# A minibinder on the surface of a radical SAM protein

The surface we are looking at belongs to a radical SAM protein. It takes in an exposed strand edge, the strands beside it, a helical flank and a loop bearing a tryptophan. An 84-residue minibinder covers it with helices and an extended tail.

Here is the target: MDGVKVSIKAYTDDIHRYYTGKSNKRVLKNFKRIYEEGIKLSTETVFIPGCVDVIEIRKIAEFISSVDENIPLRIDAYWPVSCDDWRAPTREEVLSAVKEARKYLNNVSFIAGDESTEGR

And here is the starting binder: SREARVDALRREFREEVKEATKGVKDPAEAHRLQAEALERYSPALDALVVGGGPELSRKVERFLSYMENNIPRHHGPDDDIRVR

Co-folded model of the target and the binder:
């Protein structure tokens, strides 16, 4: 066991509840506890245009950096199911979120949702 | 080839989820169907990479991780925390 990966679906609790149906309070609390115990952390989130968008990604990046700016973050393009009102982001939209997150974090990667460009 | 089979299974997974969620109105139900499909396809994808080399193994691992991260969790307080 070399570490723990934490998915932070949103920093704003109301957004997290809307997206996942549950509060993010325990995930955020456990994130800090895991770090304080010296366990290696990596993180991921999903970029959803109009929901978990660039402003929300900034909040996620700021939270992670308040713990340790060297904790990795991977930003994944939303992949819609047939019933969703949300769309997949463009590659350019994902890259805009990556750029914003890199203002706060040293290790940001991504999955743009096309297989030729996974995680540059 | 193993890579061609992996690509076919990834395509089949995507198509199955899109079809299964067609007409489903409740997002929680749609995401549950996606999670069920991922559980079915994961062992088949994992089996195909046995002996297939590090690039194919990494491709499958990344795909499964990506699809799993895309599913909102509606269960248990620690479902979004995974041991690596």
């Amino acid at each position: 066991m070399d570490g723990v990966k934490v998915s932070i679906k949103a920093y704003t609790d109301d957004i997290h509840r809307y997206y996942t149906g549950k509060s993010n309070k325990r995930v955020l609390k456990n994130f800090k506890r895991i770090y304080e115990e010296g366990i290696k952390l990596s993180t991921e989130t999903v970029f959803i245009p109009g929901c978990v968008d660039v402003i929300e990604i900034r909040k996620i990046a700021e939270f992670i950096s308040s713990v340790d700016e060297n904790i990795p973050l991977r930003i994944d393009a939303y992949w819609p199911v047939s019933c969703d009102d949300w769309r997949a982001p463009t590659r350019e939209e994902v890259l805009s979120a990556v750029k914003e997150a890199r203002k706060y974090l040293n290790n940001v990667s991504f999955i743009a949702g096309d297989e030729s460009t996974e995680g540059r | 080839s193993r890579e061609a089979r992996v690509d076919a299974l990834r395509r089949e997974f995507r198509e199955e989820v899109k079809e299964a969620t067609k007409g489903v109105k409740d997002p929680a139900e749609a995401h549950r169907l996606q999670a069920e499909a991922l559980e079915r396809y994961s062992p088949a994808l994992d089996a195909l990479v046995v002996g297939g080399g590090p690039e194919l193994s990494r491709k499958v691992e990344r795909f499964l991780s990506y699809m799993e991260n895309n599913i909102p969790r509606h269960h248990g307080p620690d479902d979004d925390i995974r041991v690596r």

Everything we say about binding comes from computed structures and computed outcomes, not from measurements.

At the outset, the binder's helices gather around target Trp79. Its third helix reaches the central strands near target Asp76, and its tail pairs with the backbone of target Lys5 and Ser7. Each candidate carries one or two binder mutations and is compared with the parent, the best design up to that point.

## The tryptophan loop and central strands

We begin with M67L, which is predicted to be deleterious. Binder Met67, in helix 3, lies against target Trp79, and leucine does too. The contacts do not explain the difference, though a flexible, unbranched methionine may fit the indole ring more closely. We keep the starting design.

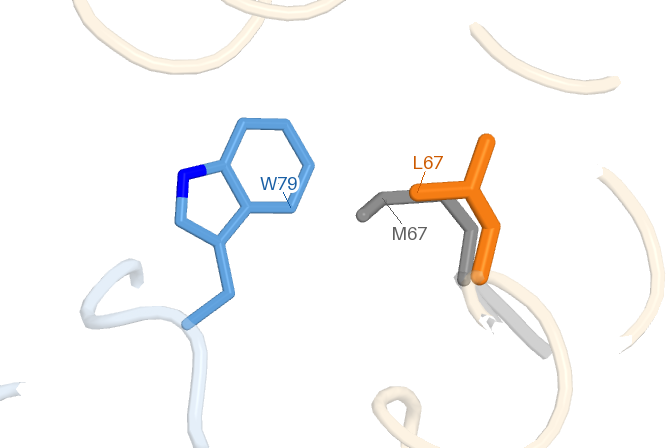
M67L beside target Trp79, with the old side chain in gray, the new one in orange and target residues in blue. Only one of the repeated predictions is pictured each time, with dashes for its possible hydrogen bonds; some don't hold up in repeat predictions, and the text doesn't count them.

F13K, in helix 1, is expected to reduce affinity sharply. Binder Phe13 only grazes target Trp79, yet with lysine the complex has no reliable predicted arrangement. Perhaps the phenylalanine supports the binder's own helix packing, where a charge would be costly.

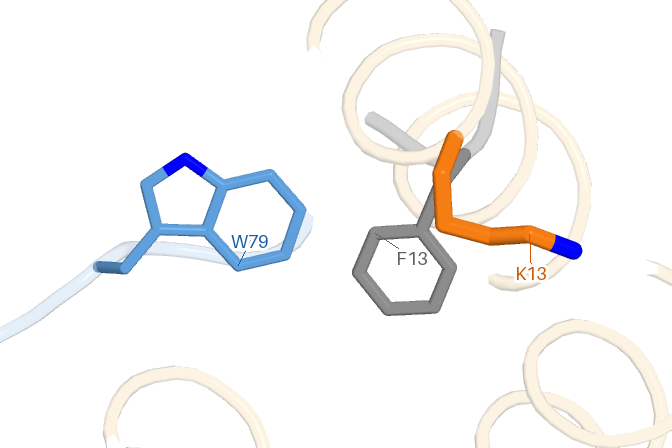
F13K, laid onto the parent's pose, near target Trp79.

With N70R, the candidate is predicted to bind far worse. Binder Asn70, at the end of helix 3, hydrogen-bonds to the backbone of target Ala77 and Trp79 and rests against Tyr78 and Trp79. Arginine leaves the binder's placement uncertain. An amide can both donate and accept hydrogen bonds, and a bulky, charged donor is probably a poor substitute here.

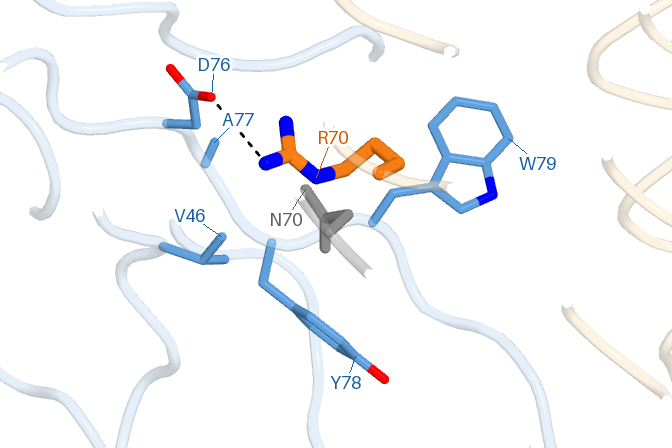
N70R among target Val46, Asp76, Ala77, Tyr78 and Trp79.

Together, Y66A and N69P are predicted to be strongly deleterious. Binder Tyr66 covers target Asp76, Ala77, Ile111 and Gly113 and bonds to the Ala77 backbone. Binder Asn69 hydrogen-bonds to target Ser7, Lys9, Asp76 and the Thr45 backbone. No dependable complex emerges for this candidate. Alanine removes a broad ring, while proline removes the amide and may distort helix 3, but we cannot apportion the damage.

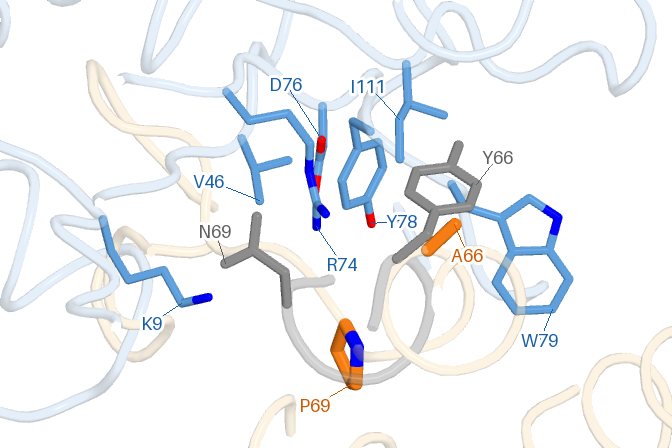
Y66A and N69P, laid onto the parent's pose, with target Lys9, Arg74, Asp76, Trp79 and Ile111.

## The strand edge and flanking contacts

Moving to the tail, R82W is predicted to be neutral. Binder Arg82 pairs with the backbone of target Lys5 and forms a salt bridge with target Glu44. Tryptophan keeps the backbone bond and exchanges the bridge for packing against Lys5. Either the exchange is even or the backbone does most of the work. The parent stays.

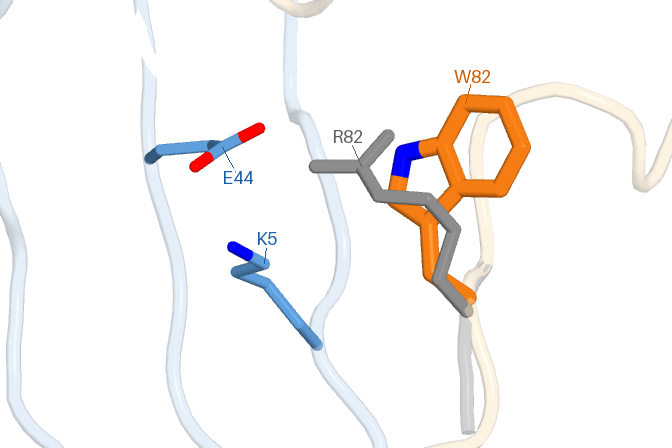
R82W with target Lys5 and Glu44.

The pair R62W and N70K is expected to reduce affinity greatly. In the parent, binder Arg62 bonds to the backbone of target Phe110 and touches Ile111, while binder Asn70 holds the tryptophan loop. The candidate cannot be placed with confidence. A positive charge at position 70 echoes N70R, although the new tryptophan may also contribute.

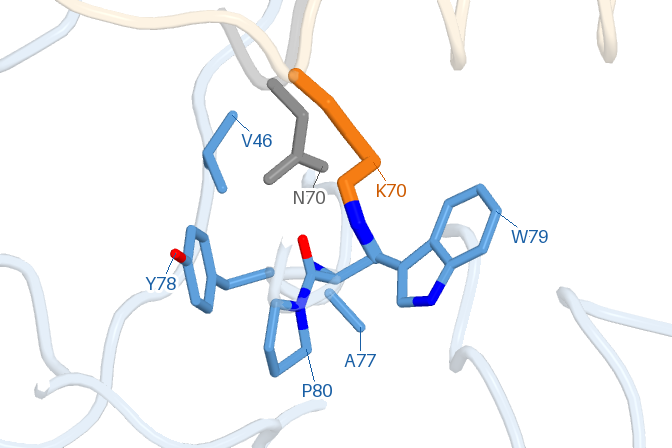
N70K with target Val46, Ala77, Tyr78, Trp79 and Pro80.

R10F is predicted to bind worse. Binder Arg10, in helix 1, is at the limit of contact with target Glu118, and phenylalanine merely brushes target Glu115. This acidic neighborhood plausibly prefers a positive charge, but such faint contacts make that tentative.

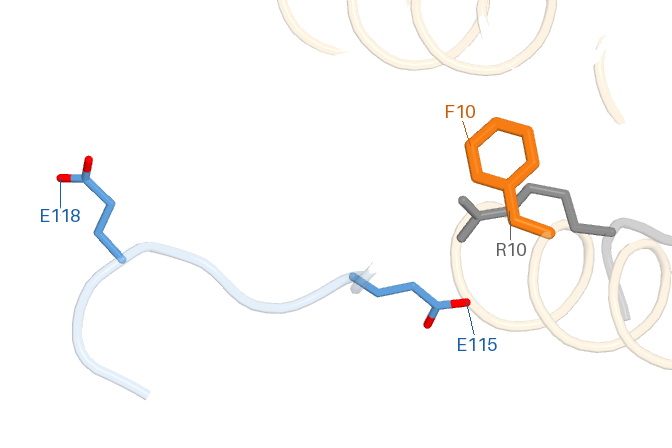
R10F near target Glu115 and Glu118.

For G76I, the predicted effect is neutral. In the loop before the binder's tail, glycine and isoleucine alike scarcely reach target Lys22, so the added bulk finds little to hold. Elsewhere, binder Arg82 comes near the like charge of target Lys5, and binder Arg84 loses its packing on target Gly3. The starting design remains the parent.

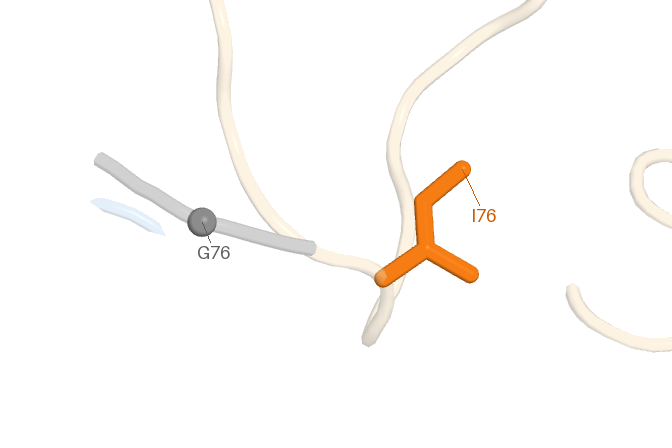
G76I, with the parent laid onto the new pose and no target residue close enough to draw.

## Helix 3 and the loop beyond it

N70Q is predicted to be beneficial. Glutamine preserves the asparagine's bonds to the backbone of target Ala77 and Trp79, along with its packing on Tyr78 and Trp79. Farther away, binder Asp79 and Asp80 gain salt bridges to target Lys22 and Lys9 respectively, and binder Ala30 meets target Val81. A slightly longer, still uncharged amide may let the rest of the binder settle more comfortably. This candidate becomes the parent.

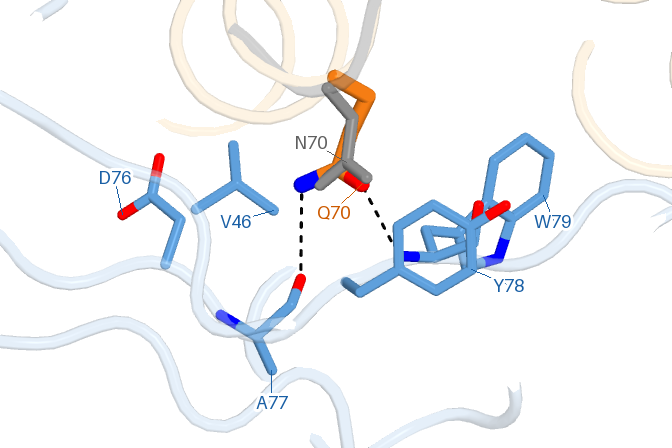
N70Q among target Val46, Asp76, Ala77, Tyr78 and Trp79.

On this parent, Y66M is expected to reduce affinity. Methionine still lies against target Asp76 and Ile111 and touches Ala77, but it gives up the tyrosine's hydrogen bond to Ala77 and its contact with Gly113. Binder Ser65 and Asn69 also lose hydrogen bonds, to target Lys5 and Lys9. New contacts, including binder Phe13 against target Trp79, apparently do not compensate in this setting, so we retain tyrosine.

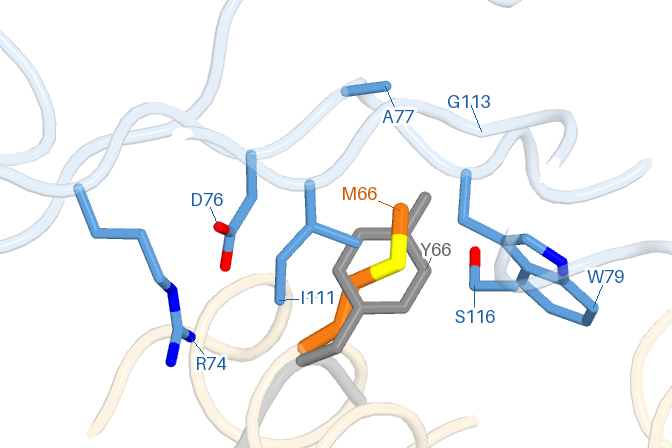
Y66M with target Arg74, Asp76, Ala77, Trp79, Ile111 and Gly113.

Combining K25R with P72N gives a candidate predicted to bind worse. At binder position 25, either basic side chain hardly reaches target Cys83. Binder Pro72, however, sits against target Tyr19 and Thr20, whereas asparagine only skims Lys9. Binder Arg73 moves against target Lys9 and Tyr19, and the backbone bond from binder Gly76 to target Lys22 disappears. Losing proline's packing and rigidity is the likelier cause, though neither mutation is tested alone.

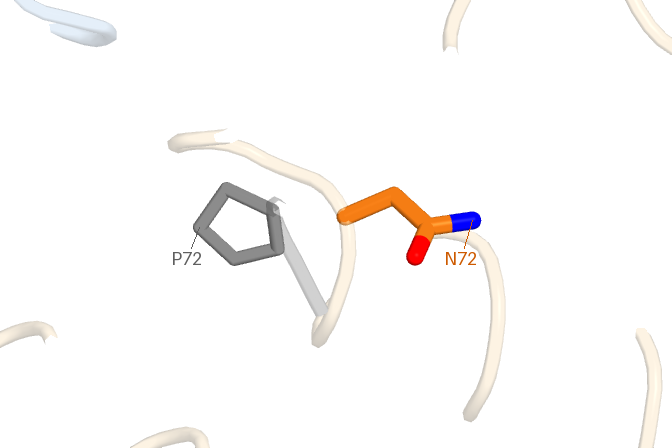
P72N, with the parent laid onto the new pose and no target residue near enough to show.

## The helices around target Trp79

R14F is predicted to leave affinity about unchanged. Binder Arg14, in helix 1, rests on target Trp79, as does phenylalanine. Binder Lys18 loses contact with that ring, and the bridge from binder Asp79 to target Lys22 goes. An aromatic partner for the tryptophan seems to offer no net advantage here, and the parent stands.

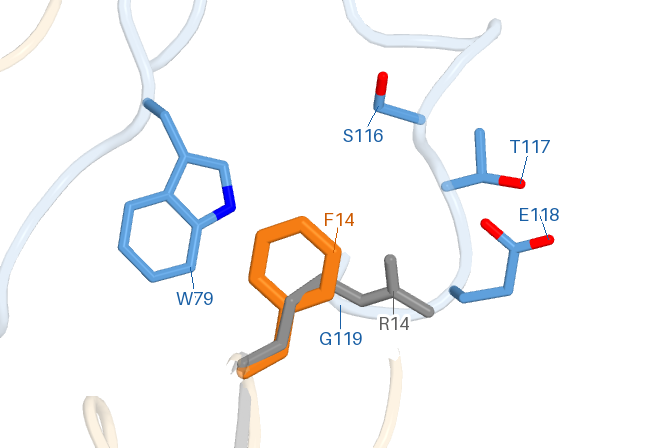
R14F beside target Trp79 and the stretch from Ser116 to Gly119.

M67L, now alongside N70Q, is again predicted to be deleterious. Both side chains touch target Trp79. Binder Phe13 gains that ring and binder Ile81 gains target Val4, while binder Lys18 and Tyr66 lose target Trp79 and Gly113 respectively. The repeated result suggests that methionine's shape matters beyond its hydrophobicity.

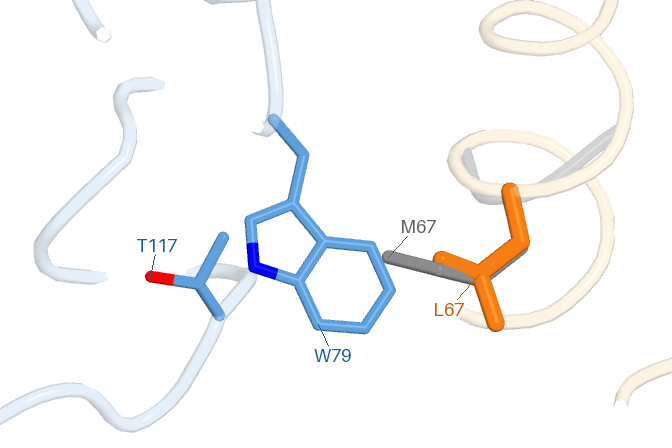
M67L with target Trp79 and Thr117.

R14Q is expected to enhance affinity. Glutamine packs against target Trp79 just as arginine does, and the only other difference is that binder Ala30 leaves target Val81. These contacts offer no clear explanation. Removing the charge is unlikely to be the whole story, since phenylalanine does that too. We carry R14Q forward with N70Q.

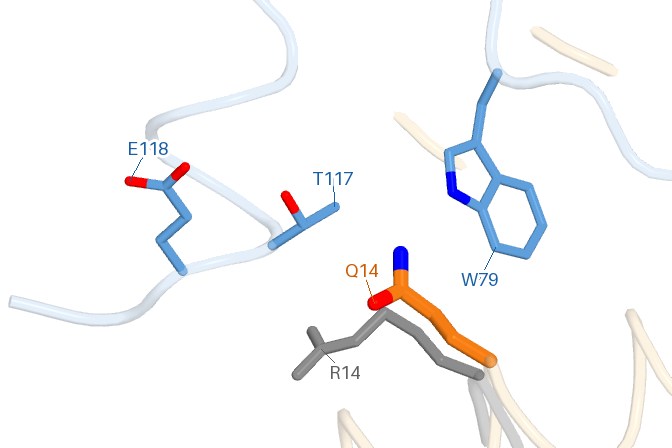
R14Q with target Trp79, Thr117 and Glu118.

Next come Q34E and Y66M together, and the pair is predicted to be beneficial. In helix 2, binder Gln34 lies against target Val81, while glutamate only approaches Val81 and Ser82. At binder position 66, methionine keeps target Ile111 and Gly113 but releases Asp76 and Ala77, hydrogen bond included.

The whole binder shifts. Its Arg10 and Phe13 now pack against target Trp79 in place of its Val17 and Lys18. Binder Gln14 gains a hydrogen bond to the backbone of target Pro80, and binder Arg62 loses its bond to target Phe110. The new seating may explain the gain. Remember that Y66M alone is unfavorable on an earlier parent, and Q34E is never isolated, so neither can take the credit. Both join the parent.

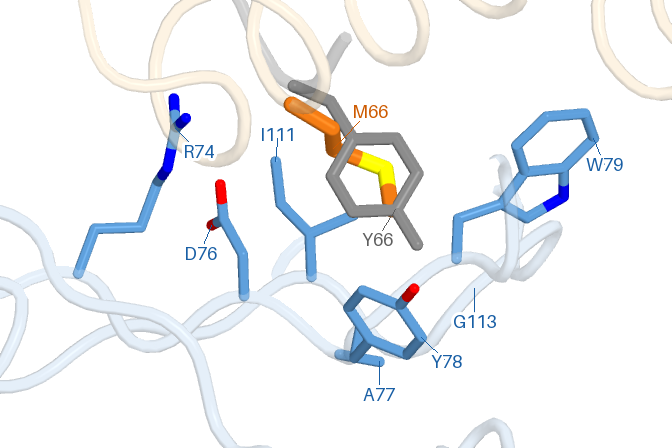
Y66M with target Asp76, Ala77, Tyr78, Trp79, Ile111 and Gly113.

## Helix 3 and the rim

K59R is predicted to be neutral. Binder Lys59, in helix 3, has no consistent target partner, and arginine only just reaches target Arg120. Exchanging positive side chains at the margin appears to matter little, and we keep lysine.

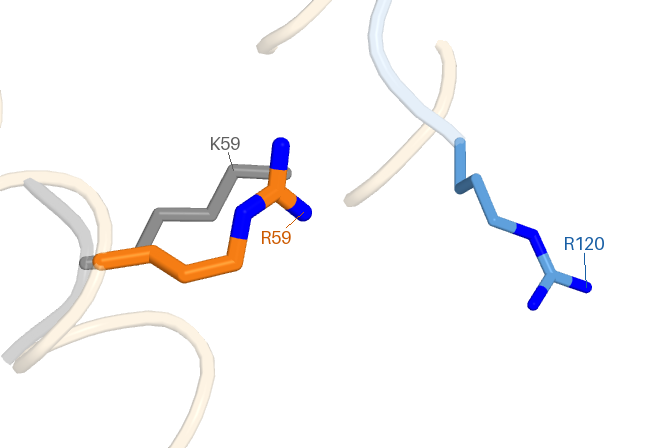
K59R near target Arg120.

With R62Y and F63K, the candidate is predicted to bind much worse. Binder Arg62 touches target Ile111, while tyrosine spreads over Asp76, Ala77, Trp79, Ile111 and Gly113 and bonds to the Ala77 backbone. At binder position 63, lysine replaces phenylalanine against target Trp79. The binder moves again: its Phe13 and Gln14 leave that ring, and its Val6 arrives. So a residue can gain contacts while the design suffers. The displacement or a charge in a hydrophobic cluster could be responsible, and the parent is retained.

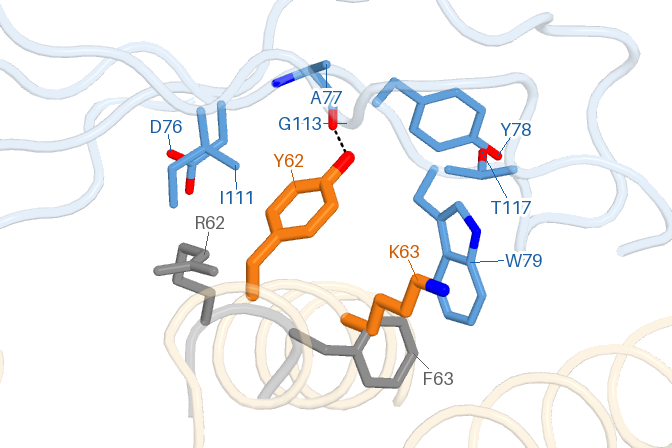
R62Y and F63K with target Asp76, Ala77, Trp79, Ile111 and Gly113.

A28I is expected to make no appreciable difference to affinity. Binder Ala28, in helix 2, lightly brushes target Thr20 and Gly21. Isoleucine makes fuller contact with Gly21 and Lys22, and binder Arg84 gains a backbone bond to target Asp2. Extra packing on this polar rim seems to be worth little, so alanine stays.

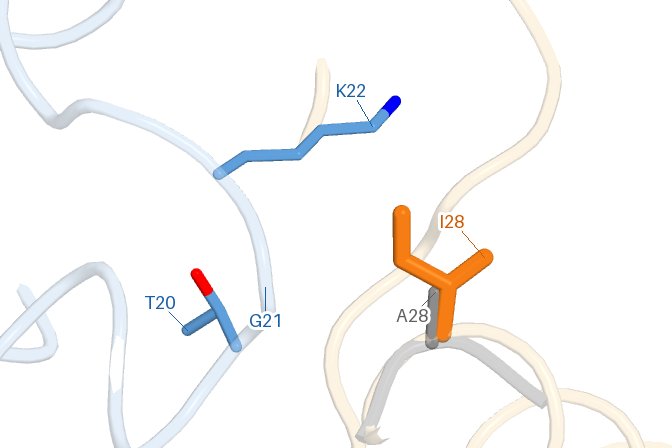
A28I with target Thr20, Gly21 and Lys22.

## The whole interface

The best design carries R14Q, Q34E, Y66M and N70Q. It is predicted to bind far better than the start, with a confidently modelled interface.

Its sequence is: SREARVDALRREFQEEVKEATKGVKDPAEAHRLEAEALERYSPALDALVVGGGPELSRKVERFLSMMENQIPRHHGPDDDIRVR

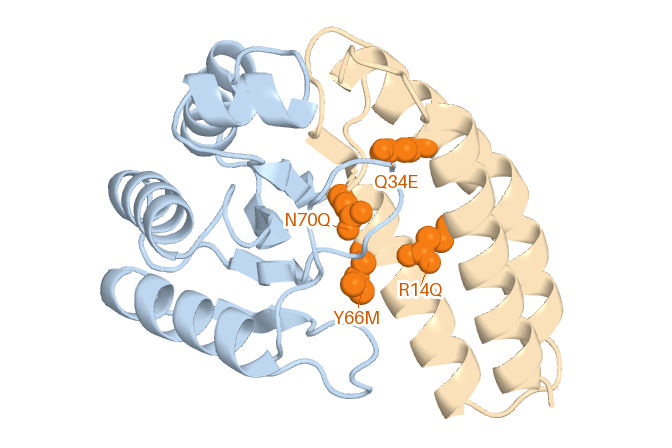
The final complex, with the target in pale blue, the binder in pale orange and the side chains that differ from the start as orange spheres.

So what does this target want? The predictions favor enclosing target Trp79 with binder Phe13, Phe63 and Met67, with methionine preferred to leucine. Beside them, they favor glutamine at binder position 14, which reaches the target's Pro80 backbone, and arginine at position 10, which ends up touching target Trp79 and bridging to Asp114.

At the central strands, the models favor uncharged amides: binder Gln70 against the tryptophan loop, and binder Asn69 bonding to target Ser7, Thr45 and Asp76. Binder position 66 covers target Ile111 and Gly113 with a large side chain, methionine being favored only in the setting that includes Gln14 and Glu34.

Beyond that, the favored design keeps binder Pro72 against target Tyr19 and Thr20, with binder Asp79 and Asp80 facing target Lys22 and Lys9. Its tail pairs backbone to backbone with the target's strand edge, tolerating tryptophan at binder position 82.

The predictions argue against positive charge at binder positions 13 and 70. They also disfavor, less conclusively because the mutations come in pairs, lysine at 63, aromatics at 62, and alanine at 66 with proline at 69. Adding bulk at the rim brings no predicted gain.